# Mutating a nanobody against a putative flavodoxin

The target was putative flavodoxin-1 from Halolactibacillus.

Target sequence: MKACFVYTSLTGNTKAIIDMINQEMLSSGIETKVYKIKDLSYDTLTSYDYLIIGTYTFGNGVLPKEMRPLYDYFSRVNMPSLKTAIVGTGDRFYPYFCGAVDQLVEPLKQHTDLRVTMKVELYPEEKDKVKIPRLIHSLTK

Starting nanobody, numbered sequentially along the chain: EVQLVESGGGLVQAGESLRLSCAASGSTSSIIIEGWYRQPPGKQREGVAAILSGGRLHYAESVKGRFAISKANAKNTVYLQMNSLRPEDTAVYYCKVEAEDGVYWGQGTQVTVSS

Folding the sequences together gives this model.
């Protein structure tokens, strides 16, 4: 079983949660590859069983510009056997907490096997870390 | 790239006012959101006020009615007017900008409110 992680991170919060999930999947015997979104080759996604997407949100609930091509790709490409997870970081100070996650749900729910979403406030804390085994179970079951 | 410089911090008595300034330079046309955050002693950095895309103003509940954020577009400068200051407003205040290419922070300015 092989997993692709793709992420974008400005302040390190998204990278931190992605790295924690990656370590747990590796410990479970799943092979993983990790890419920054700008380095992803979309045509290679057919070789993976799982895709984990990590994104931050702009303060006004907006999907990062570099995530728009992924949104557009899954708005037009069907991969119903690809099991997906969306993980997002955000700042509850703003009115639309983790709005980028909610925007990505639409194309992934329609065009992949979307299994789980996870929203993290700022840097991952112990309350976020304890959810990781459940996220992996939901993704892989 | 955007550079941010805060000014206007200092030591004041409770009930007094301060006005913070944040001058932006560099690629300022890519700025989407401007705001102020603060870090109280021994606590995590927290949001205070922001000018959202479209010009809407947003405030933390603890500062509503006392603080006002504004911007002078011709000067690329964002202000935080802080009225009715309390000892719990003591913090390092940071200007923050969200631009198309990243998030930028100033170096911070200390505000100390004595009782």
């Amino acid at each position: 079983m092989k997993a692709c992680f793709v992420y974008t991170s400005l302040t390190g919060n998204t990278k931190a949660i992605i790295d924690m999930i990656n370590q747990e999947m590796l410990s479970s015997g799943i092979e993983t590859k990790v890419y920054k979104i700008k380095d992803l080759s979309y045509d290679t996604l057919t070789s993976y069983d799982y895709l984990i997407i990590g994104t931050y949100t702009f303060g006004n609930g907006v999907l990062p510009k570099e995530m728009r091509p992924l949104y557009d790709y899954f708005s037009r490409v069907n991969m119903p056997s690809l099991k997906t997870a969306i993980v997002g970081t955000g700042d509850r100070f703003y009115p639309y907490f983790c709005g980028a996650v909610d925007q990505l749900v639409e194309p992934l729910k329609q065009h992949t096997d979307l299994r789980v979403t996870m929203k993290v406030e700022l840097y991952p804390e112990e309350k976020d870390k304890v959810k990781i085994p459940r996220l992996i179970h939901s993704l892989t079951k | 790239e955007v550079q941010l410089v805060e000014s206007g911090g200092g030591l004041v008595q409770a009930g007094e006012s301060l006005r913070l300034s944040c001058a932006a330079s560099g690629s300022t046309s890519s700025i989407i959101i401007e705001g102020w955050y603060r870090q109280p002693p021994g606590k995590q950095r927290e949001g205070v006020a922001a000018i959202l895309s479209g010009g809407r103003l947003h405030y933390a509940e603890s500062v509503k009615g006392r603080f006002a954020i504004s911007k002078a577009n011709a000067k690329n400068t964002v202000y935080l007017q802080m009225n009715s200051l309390r000892p719990e407003d003591t913090a390092v205040y940071y200007c923050k900008v969200e631009a198309e290419d990243g998030v930028y922070w100033g170096q911070g300015t200390q505000v100390t409110v004595s009782s």

All structures and changes in binding described here were computed, not measured.

## The CDRs and the target's Phe58 and Phe93 loops

The first mutant, Ile33Ser/Lys96Ile/Glu98Leu, was predicted to be harmless, and the starting design remained the incumbent, the best so far. In that design, Ile33 rested against the target's Gly59 and Asn60, and Lys96 grazed target Tyr94. Glu98 lay against target Phe58 and hydrogen-bonded to Tyr94 and the Gly59 backbone. Leucine cannot make those bonds, but the mutant had no reliable placement, so the tie went unexplained.

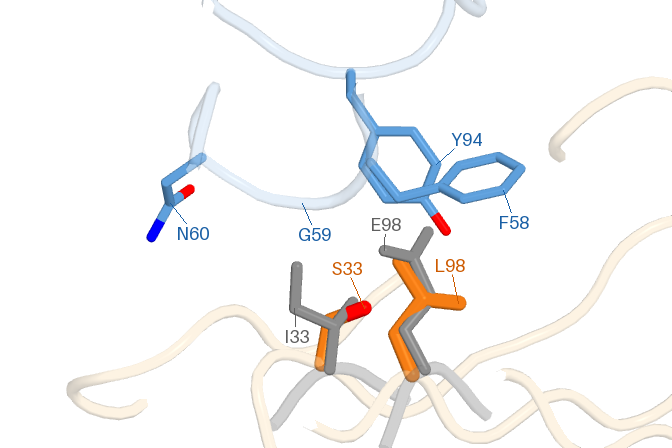
Glu98Leu and Ile33Ser near target Phe58, Gly59, Asn60 and Tyr94, with old side chains gray, new ones orange and target residues blue. In every panel, a dashed line is a polar contact in that particular model; a bond that most other predictions lack is treated as absent in the text.

Predicted binding was weaker for Arg56Asn/His58Trp/Ala99Leu. The binder's His58 had hydrogen-bonded to the backbone of target Phe93 while leaning on Phe93 and Pro95. Arg56 had no consistent partner, and Ala99 only brushed target Phe58. Tryptophan may have been too bulky to take over from histidine, though the mutant's position was too uncertain to tell.

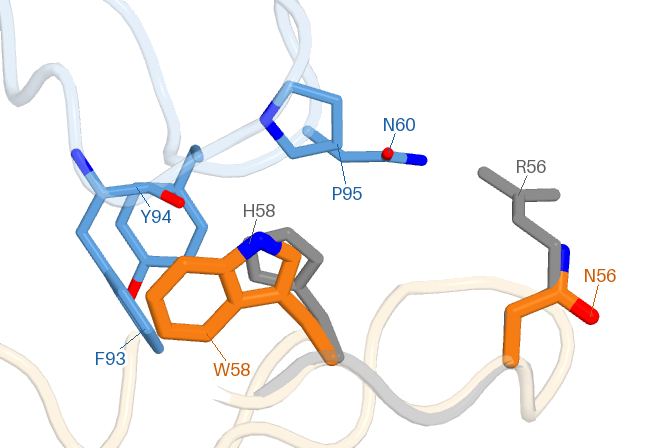
His58Trp and Arg56Asn, overlaid on the incumbent's pose, near target Asn60, Phe93, Tyr94 and Pro95.

Leu52Val/Ser53Leu/Tyr59Asn was a poorer predicted binder. In CDR2, Leu52 had covered target Tyr94 and Pro95, Ser53 had hydrogen-bonded to target Asn60, and Tyr59 had skimmed target Phe93. No trustworthy arrangement emerged, but valine has less reach than leucine, and replacing serine removed a bonding hydroxyl. Either could have mattered.

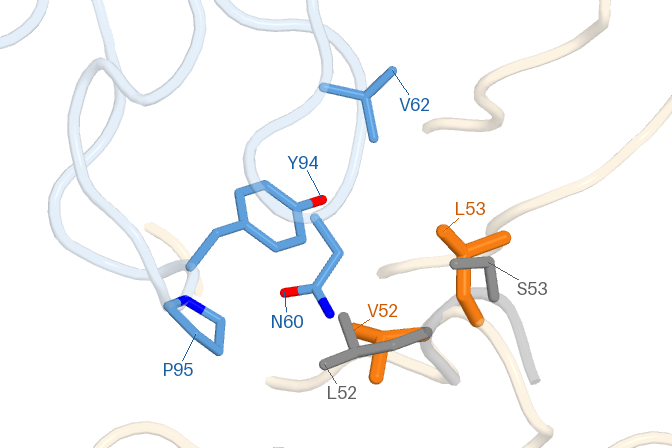
Leu52Val and Ser53Leu near target Asn60, Val62, Tyr94 and Pro95.

Ile33Val/Leu57Thr/Glu100Pro was predicted to stabilize the complex greatly and became the incumbent. Val33 kept the contacts with target Gly59 and Asn60 and added Tyr94, while neighboring Ile32 settled against target Phe58. Position 57 had no regular partner before or after. Glu100 had grazed target Lys65, whereas Pro100 grazed Leu10, Tyr56 and Phe58. A smaller residue at 33 may have let CDR1 sit closer, and proline may have stiffened CDR3. The predicted gain came despite the binder's Glu98 losing its hydrogen bond to target Tyr94.

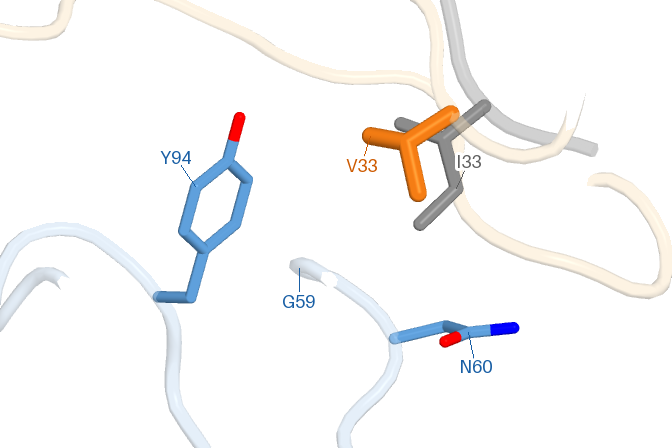
Ile33Val beside target Gly59, Asn60 and Tyr94.

## The edges of the interface, around target Phe58 and Asn60

Ile32Lys/Arg56Lys/Pro100Ile was inferior by the score. Lys32 still lay against target Phe58, but Lys56 lost the hydrogen bond that the incumbent's Arg56 made to target Tyr96, and Ile100 merely brushed target Leu10. Elsewhere, Val33 left target Gly59 and Asn60, and framework Tyr37 lost its bond to target Tyr94. The binder did gain a salt bridge from Lys96 to target Asp91, and Glu98 regained its Tyr94 bond, but these apparently could not compensate.

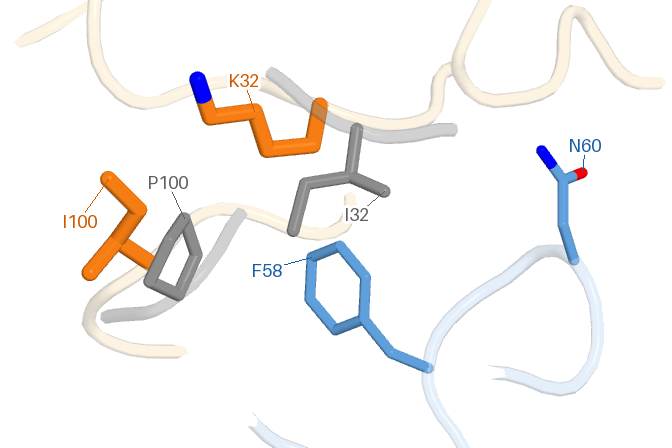
Ile32Lys and Pro100Ile near target Phe58 and Asn60.

With Ser53Ile/Arg56Pro/Ala99Thr, predicted binding was much weaker. The binder gave up the side chains that hydrogen-bonded to target Asn60 (Ser53) and Tyr96 (Arg56), while Ala99 had only been on the fringe of target Leu10 and Phe58. The mutant could not be placed with confidence. Neither isoleucine nor proline has a polar side chain, and proline may also have distorted CDR2.

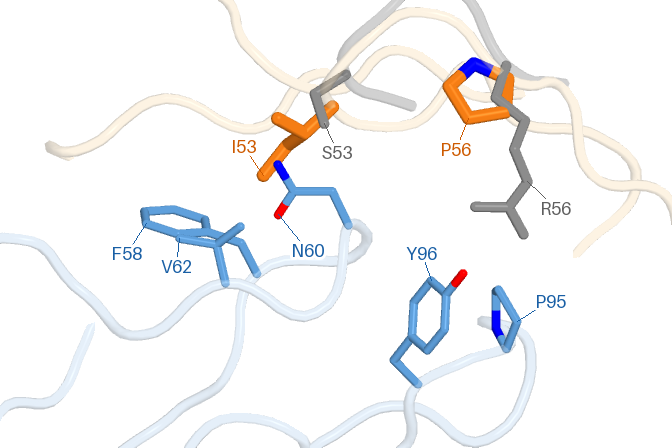
Ser53Ile and Arg56Pro, overlaid on the incumbent's pose, near target Phe58, Asn60, Pro95 and Tyr96.

Ile32Val/Ser53Asp/Pro100Glu was a better predicted binder and took over as incumbent. Val32 held on to target Phe58 with a smaller side chain. Asp53 rested against target Asn60 without serine's hydrogen bond, so that bond was dispensable here. The restored Glu100 made fuller contact than proline had, lying against target Phe58 and Lys65, where opposite charges may have helped. The binder's Ala50, meanwhile, slipped off target Phe93.

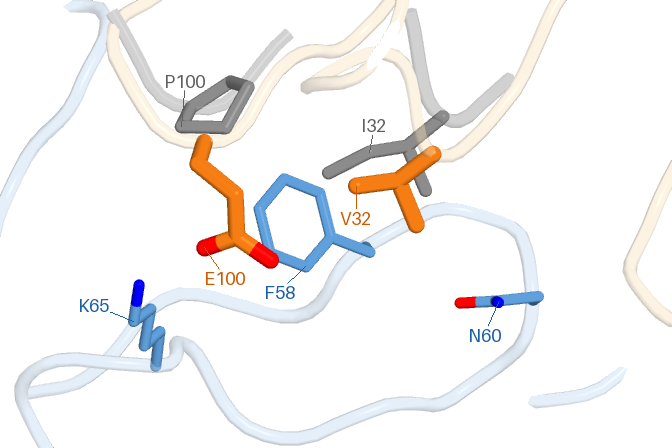
Pro100Glu and Ile32Val near target Phe58, Asn60 and Lys65.

## CDR3 and its neighbors, from target Tyr94 to Leu10

Leu52His/Lys96Phe/Glu98Gln was predicted to be very harmful. The incumbent's Leu52 spanned target Asn60, Tyr94 and Pro95, and its Lys96 sat at the edge of target Asp91 and Tyr94. Glu98 still met target Phe58 and the Gly59 backbone. The mutant had no dependable fit to inspect, but polar histidine may have suited the Tyr94 and Pro95 rings less well than leucine, and phenylalanine offered no charge to complement Asp91.

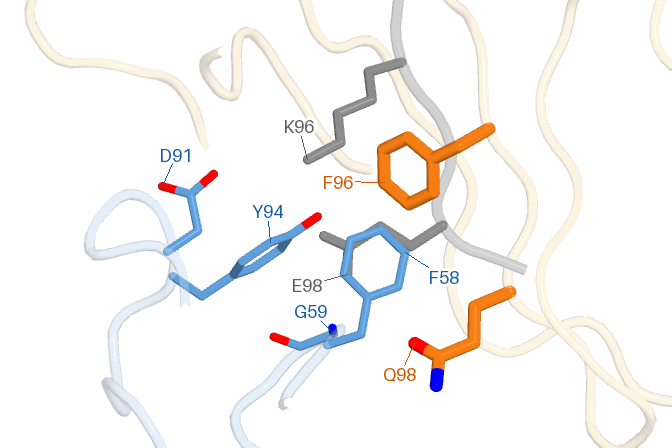
Glu98Gln and Lys96Phe near target Phe58, Gly59, Asp91 and Tyr94.

Predicted binding grew stronger with Gly54Glu/Glu100Pro/Asp101Thr, which became the incumbent. Pro100 stayed against target Phe58 but gave up Lys65. Position 54 had no lasting contact with either residue, and Thr101 grazed target Leu10 just as aspartate had. The binder's Ala50 returned to target Phe93, while Asp53 left target Asn60. These exchanges do not clearly explain the gain. Position 100 had now switched in both directions within improved mutants, so neither proline nor glutamate could be called preferable.

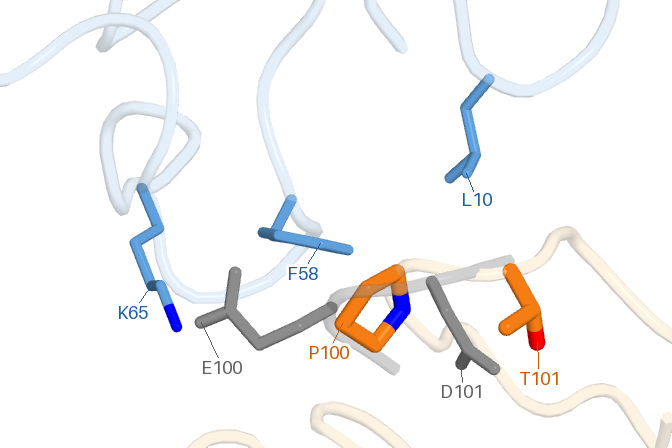
Glu100Pro and Asp101Thr near target Leu10, Phe58 and Lys65.

Arg56Ile/His58Leu/Tyr59Met was far inferior by the score. Arg56 had bonded to target Tyr96, and His58 had combined a bond to the target's Phe93 backbone with packing against Phe93 and Pro95. Tyr59 had only a glancing contact with Phe93. The new complex was poorly defined, but these nonpolar replacements could not have reproduced the hydrogen bonds, which plausibly cost CDR2 its grip.

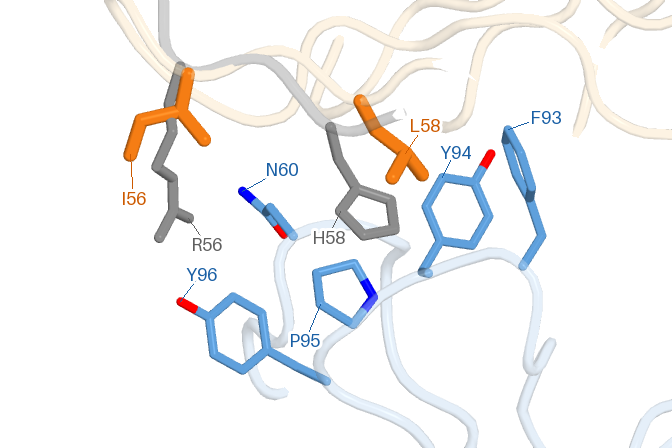
His58Leu and Arg56Ile near target Phe93, Tyr94, Pro95 and Tyr96.

Val32Leu/Thr101Val/Gly102Met was predicted to destabilize the complex severely. Val32 had sat against target Phe58, while Thr101 and Gly102 hardly reached target Leu10. Those modest contacts do not account for so large a drop, and the mutant found no convincing position. Glycine allows backbone angles that other residues resist, so its replacement may have reshaped CDR3.

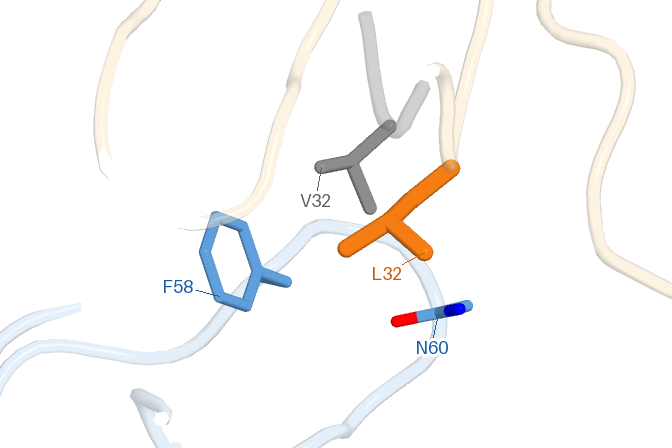
Val32Leu beside target Phe58 and Asn60.

## The target's Asp91 to Tyr96 loop and its surroundings

Ala50Val/Leu52His/Lys96Phe was a much poorer predicted binder. In the incumbent, Ala50 nestled against target Phe93 and Tyr94, Leu52 covered target Asn60, Tyr94 and Pro95, and Lys96 now formed a salt bridge with target Asp91. Phenylalanine could not keep that bridge, and valine may have crowded the aromatic rings, although the mutant's placement was uncertain. Leu52His and Lys96Phe had now appeared together in two steep declines, so their effects could not be separated.

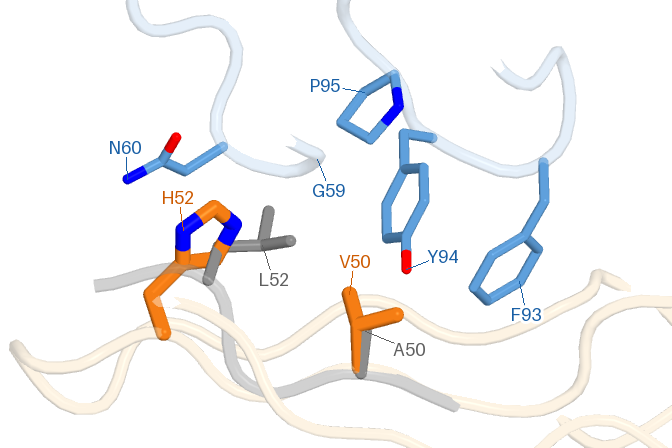
Leu52His and Ala50Val, overlaid on the incumbent's pose, near target Asn60, Phe93, Tyr94 and Pro95.

For Arg56Tyr/His58Glu/Glu98Gly, predicted binding was far weaker. The outgoing residues had hydrogen-bonded to the target's Tyr96, Phe93 backbone and Gly59 backbone, respectively. Glutamate at 58 lacks a ring to lay against target Phe93 and Pro95, and glycine at 98 has no side chain to cover target Phe58. No clear binding mode was found, perhaps because the hold on both target loops was disturbed at once.

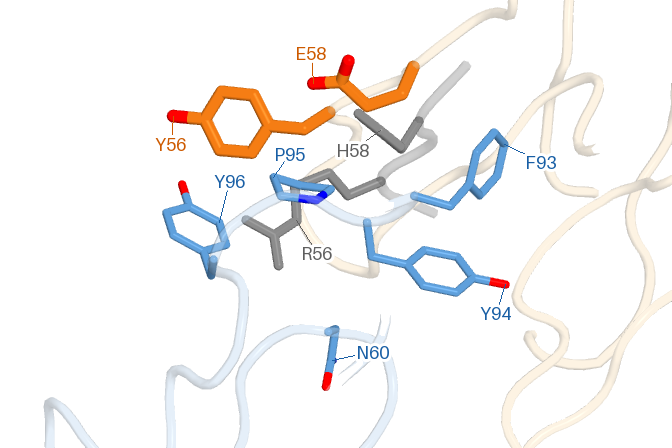
His58Glu and Arg56Tyr near target Phe93, Tyr94, Pro95 and Tyr96.

Arg56Pro/Thr101His/Gly102Ser was predicted to be highly harmful and produced no credible pose. Proline removed the side chain that bonded to target Tyr96, while the old residues at 101 and 102 had only skimmed target Leu10. Losing arginine or the flexible glycine could explain the result. Every mutant that replaced either had fared worse, though always with other mutations present.

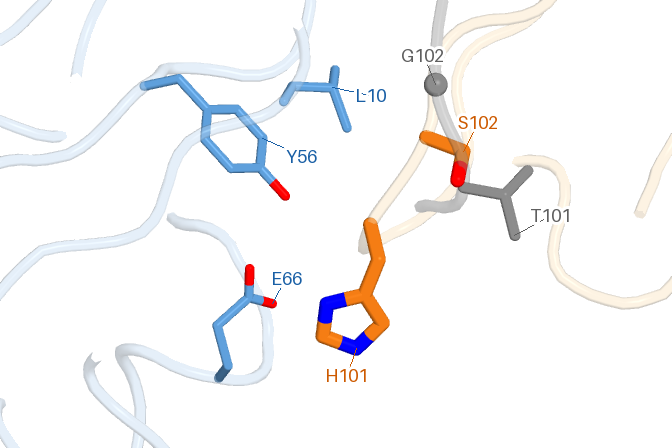
Thr101His and Gly102Ser near target Leu10, Tyr56 and Glu66.

Val33Met/Tyr59Phe/Lys96Asn was markedly inferior by the score. Met33 kept valine's contacts with target Gly59 and Tyr94 but lost Asn60. The binder's Phe59 brushed target Phe93 much as tyrosine had. Short, neutral Asn96 forfeited the salt bridge to target Asp91 and only grazed Tyr94, and Ala50 came away from target Phe93. The lost charge pair and a looser fit around the longer methionine were both plausible causes.

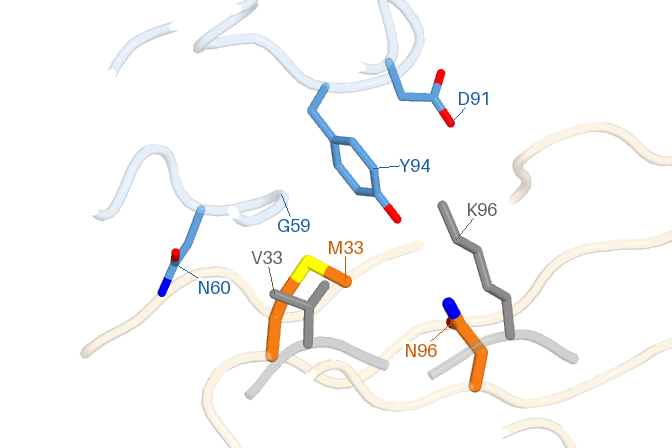
Val33Met and Lys96Asn near target Gly59, Asn60, Asp91 and Tyr94.

Ala50Glu/Lys96Phe/Gly102Trp was predicted to destabilize the complex greatly. It put a charged side chain where alanine had fitted against target Phe93 and Tyr94, removed the lysine paired with target Asp91, and added a large ring where glycine had skirted target Leu10. With the mutant's position unresolved, crowding and lost charge complementarity remained only likely explanations.

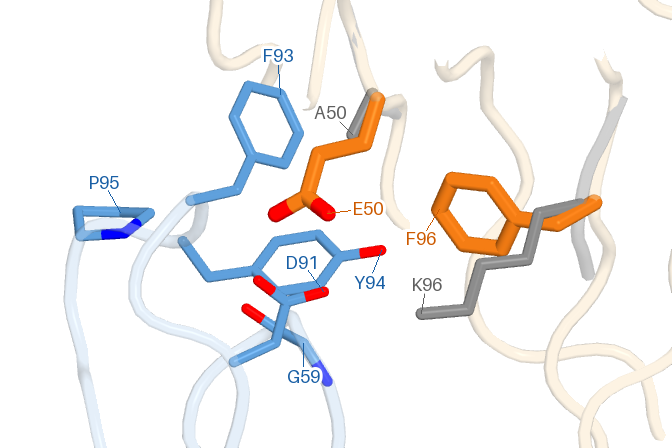
Ala50Glu and Lys96Phe, overlaid on the incumbent's pose, near target Asp91, Phe93, Tyr94 and Pro95.

## The whole interface and what the target wants

The best design was the incumbent established by Gly54Glu/Glu100Pro/Asp101Thr. Relative to the start, it carried Ile32Val/Ile33Val/Ser53Asp/Gly54Glu/Leu57Thr/Glu100Pro/Asp101Thr. Its predicted binding was far stronger, and its interface was modelled with moderate confidence.

Final sequence: EVQLVESGGGLVQAGESLRLSCAASGSTSSIVVEGWYRQPPGKQREGVAAILDEGRTHYAESVKGRFAISKANAKNTVYLQMNSLRPEDTAVYYCKVEAPTGVYWGQGTQVTVSS

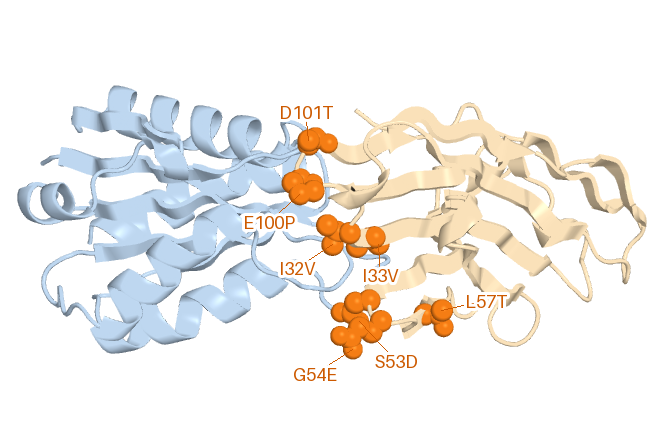
The final complex, with the target pale blue, the binder pale orange and side chains that differ from the start as orange spheres.

No mutation was tested alone, so the lessons are inferences. On the target's Phe58 to Asn60 loop, the predictions favored compact nonpolar residues at binder positions 32 and 33, with valine at both. The binder's Glu98 covered Phe58 and bonded to the Gly59 backbone, and either proline or glutamate served at 100. Nearby, its Val103 rested on target Leu10 and Thr11.

On the target's Asp91 to Tyr96 loop, the predictions favored nonpolar packing combined with well-placed polar groups. That meant a small Ala50 against Phe93 and Tyr94, Leu52 across Tyr94 and Pro95, and His58 bonding to the Phe93 backbone. It also meant Arg56 reaching Tyr96, Lys96 pairing with Asp91, and framework Tyr37 bonding to Asp91 and Tyr94. Tyr37 and Val103 were never varied, and the case for Lys96 and Glu98 was tempered by an early mutant that replaced both at no predicted cost.

The predictions argued against larger side chains at binder positions 50 and 102, bulky nonpolar ones at 53, aromatic ones at 96, and replacing Leu52, Arg56 or His58. The predicted gains came in mutants that left those anchors intact and made modest changes around them.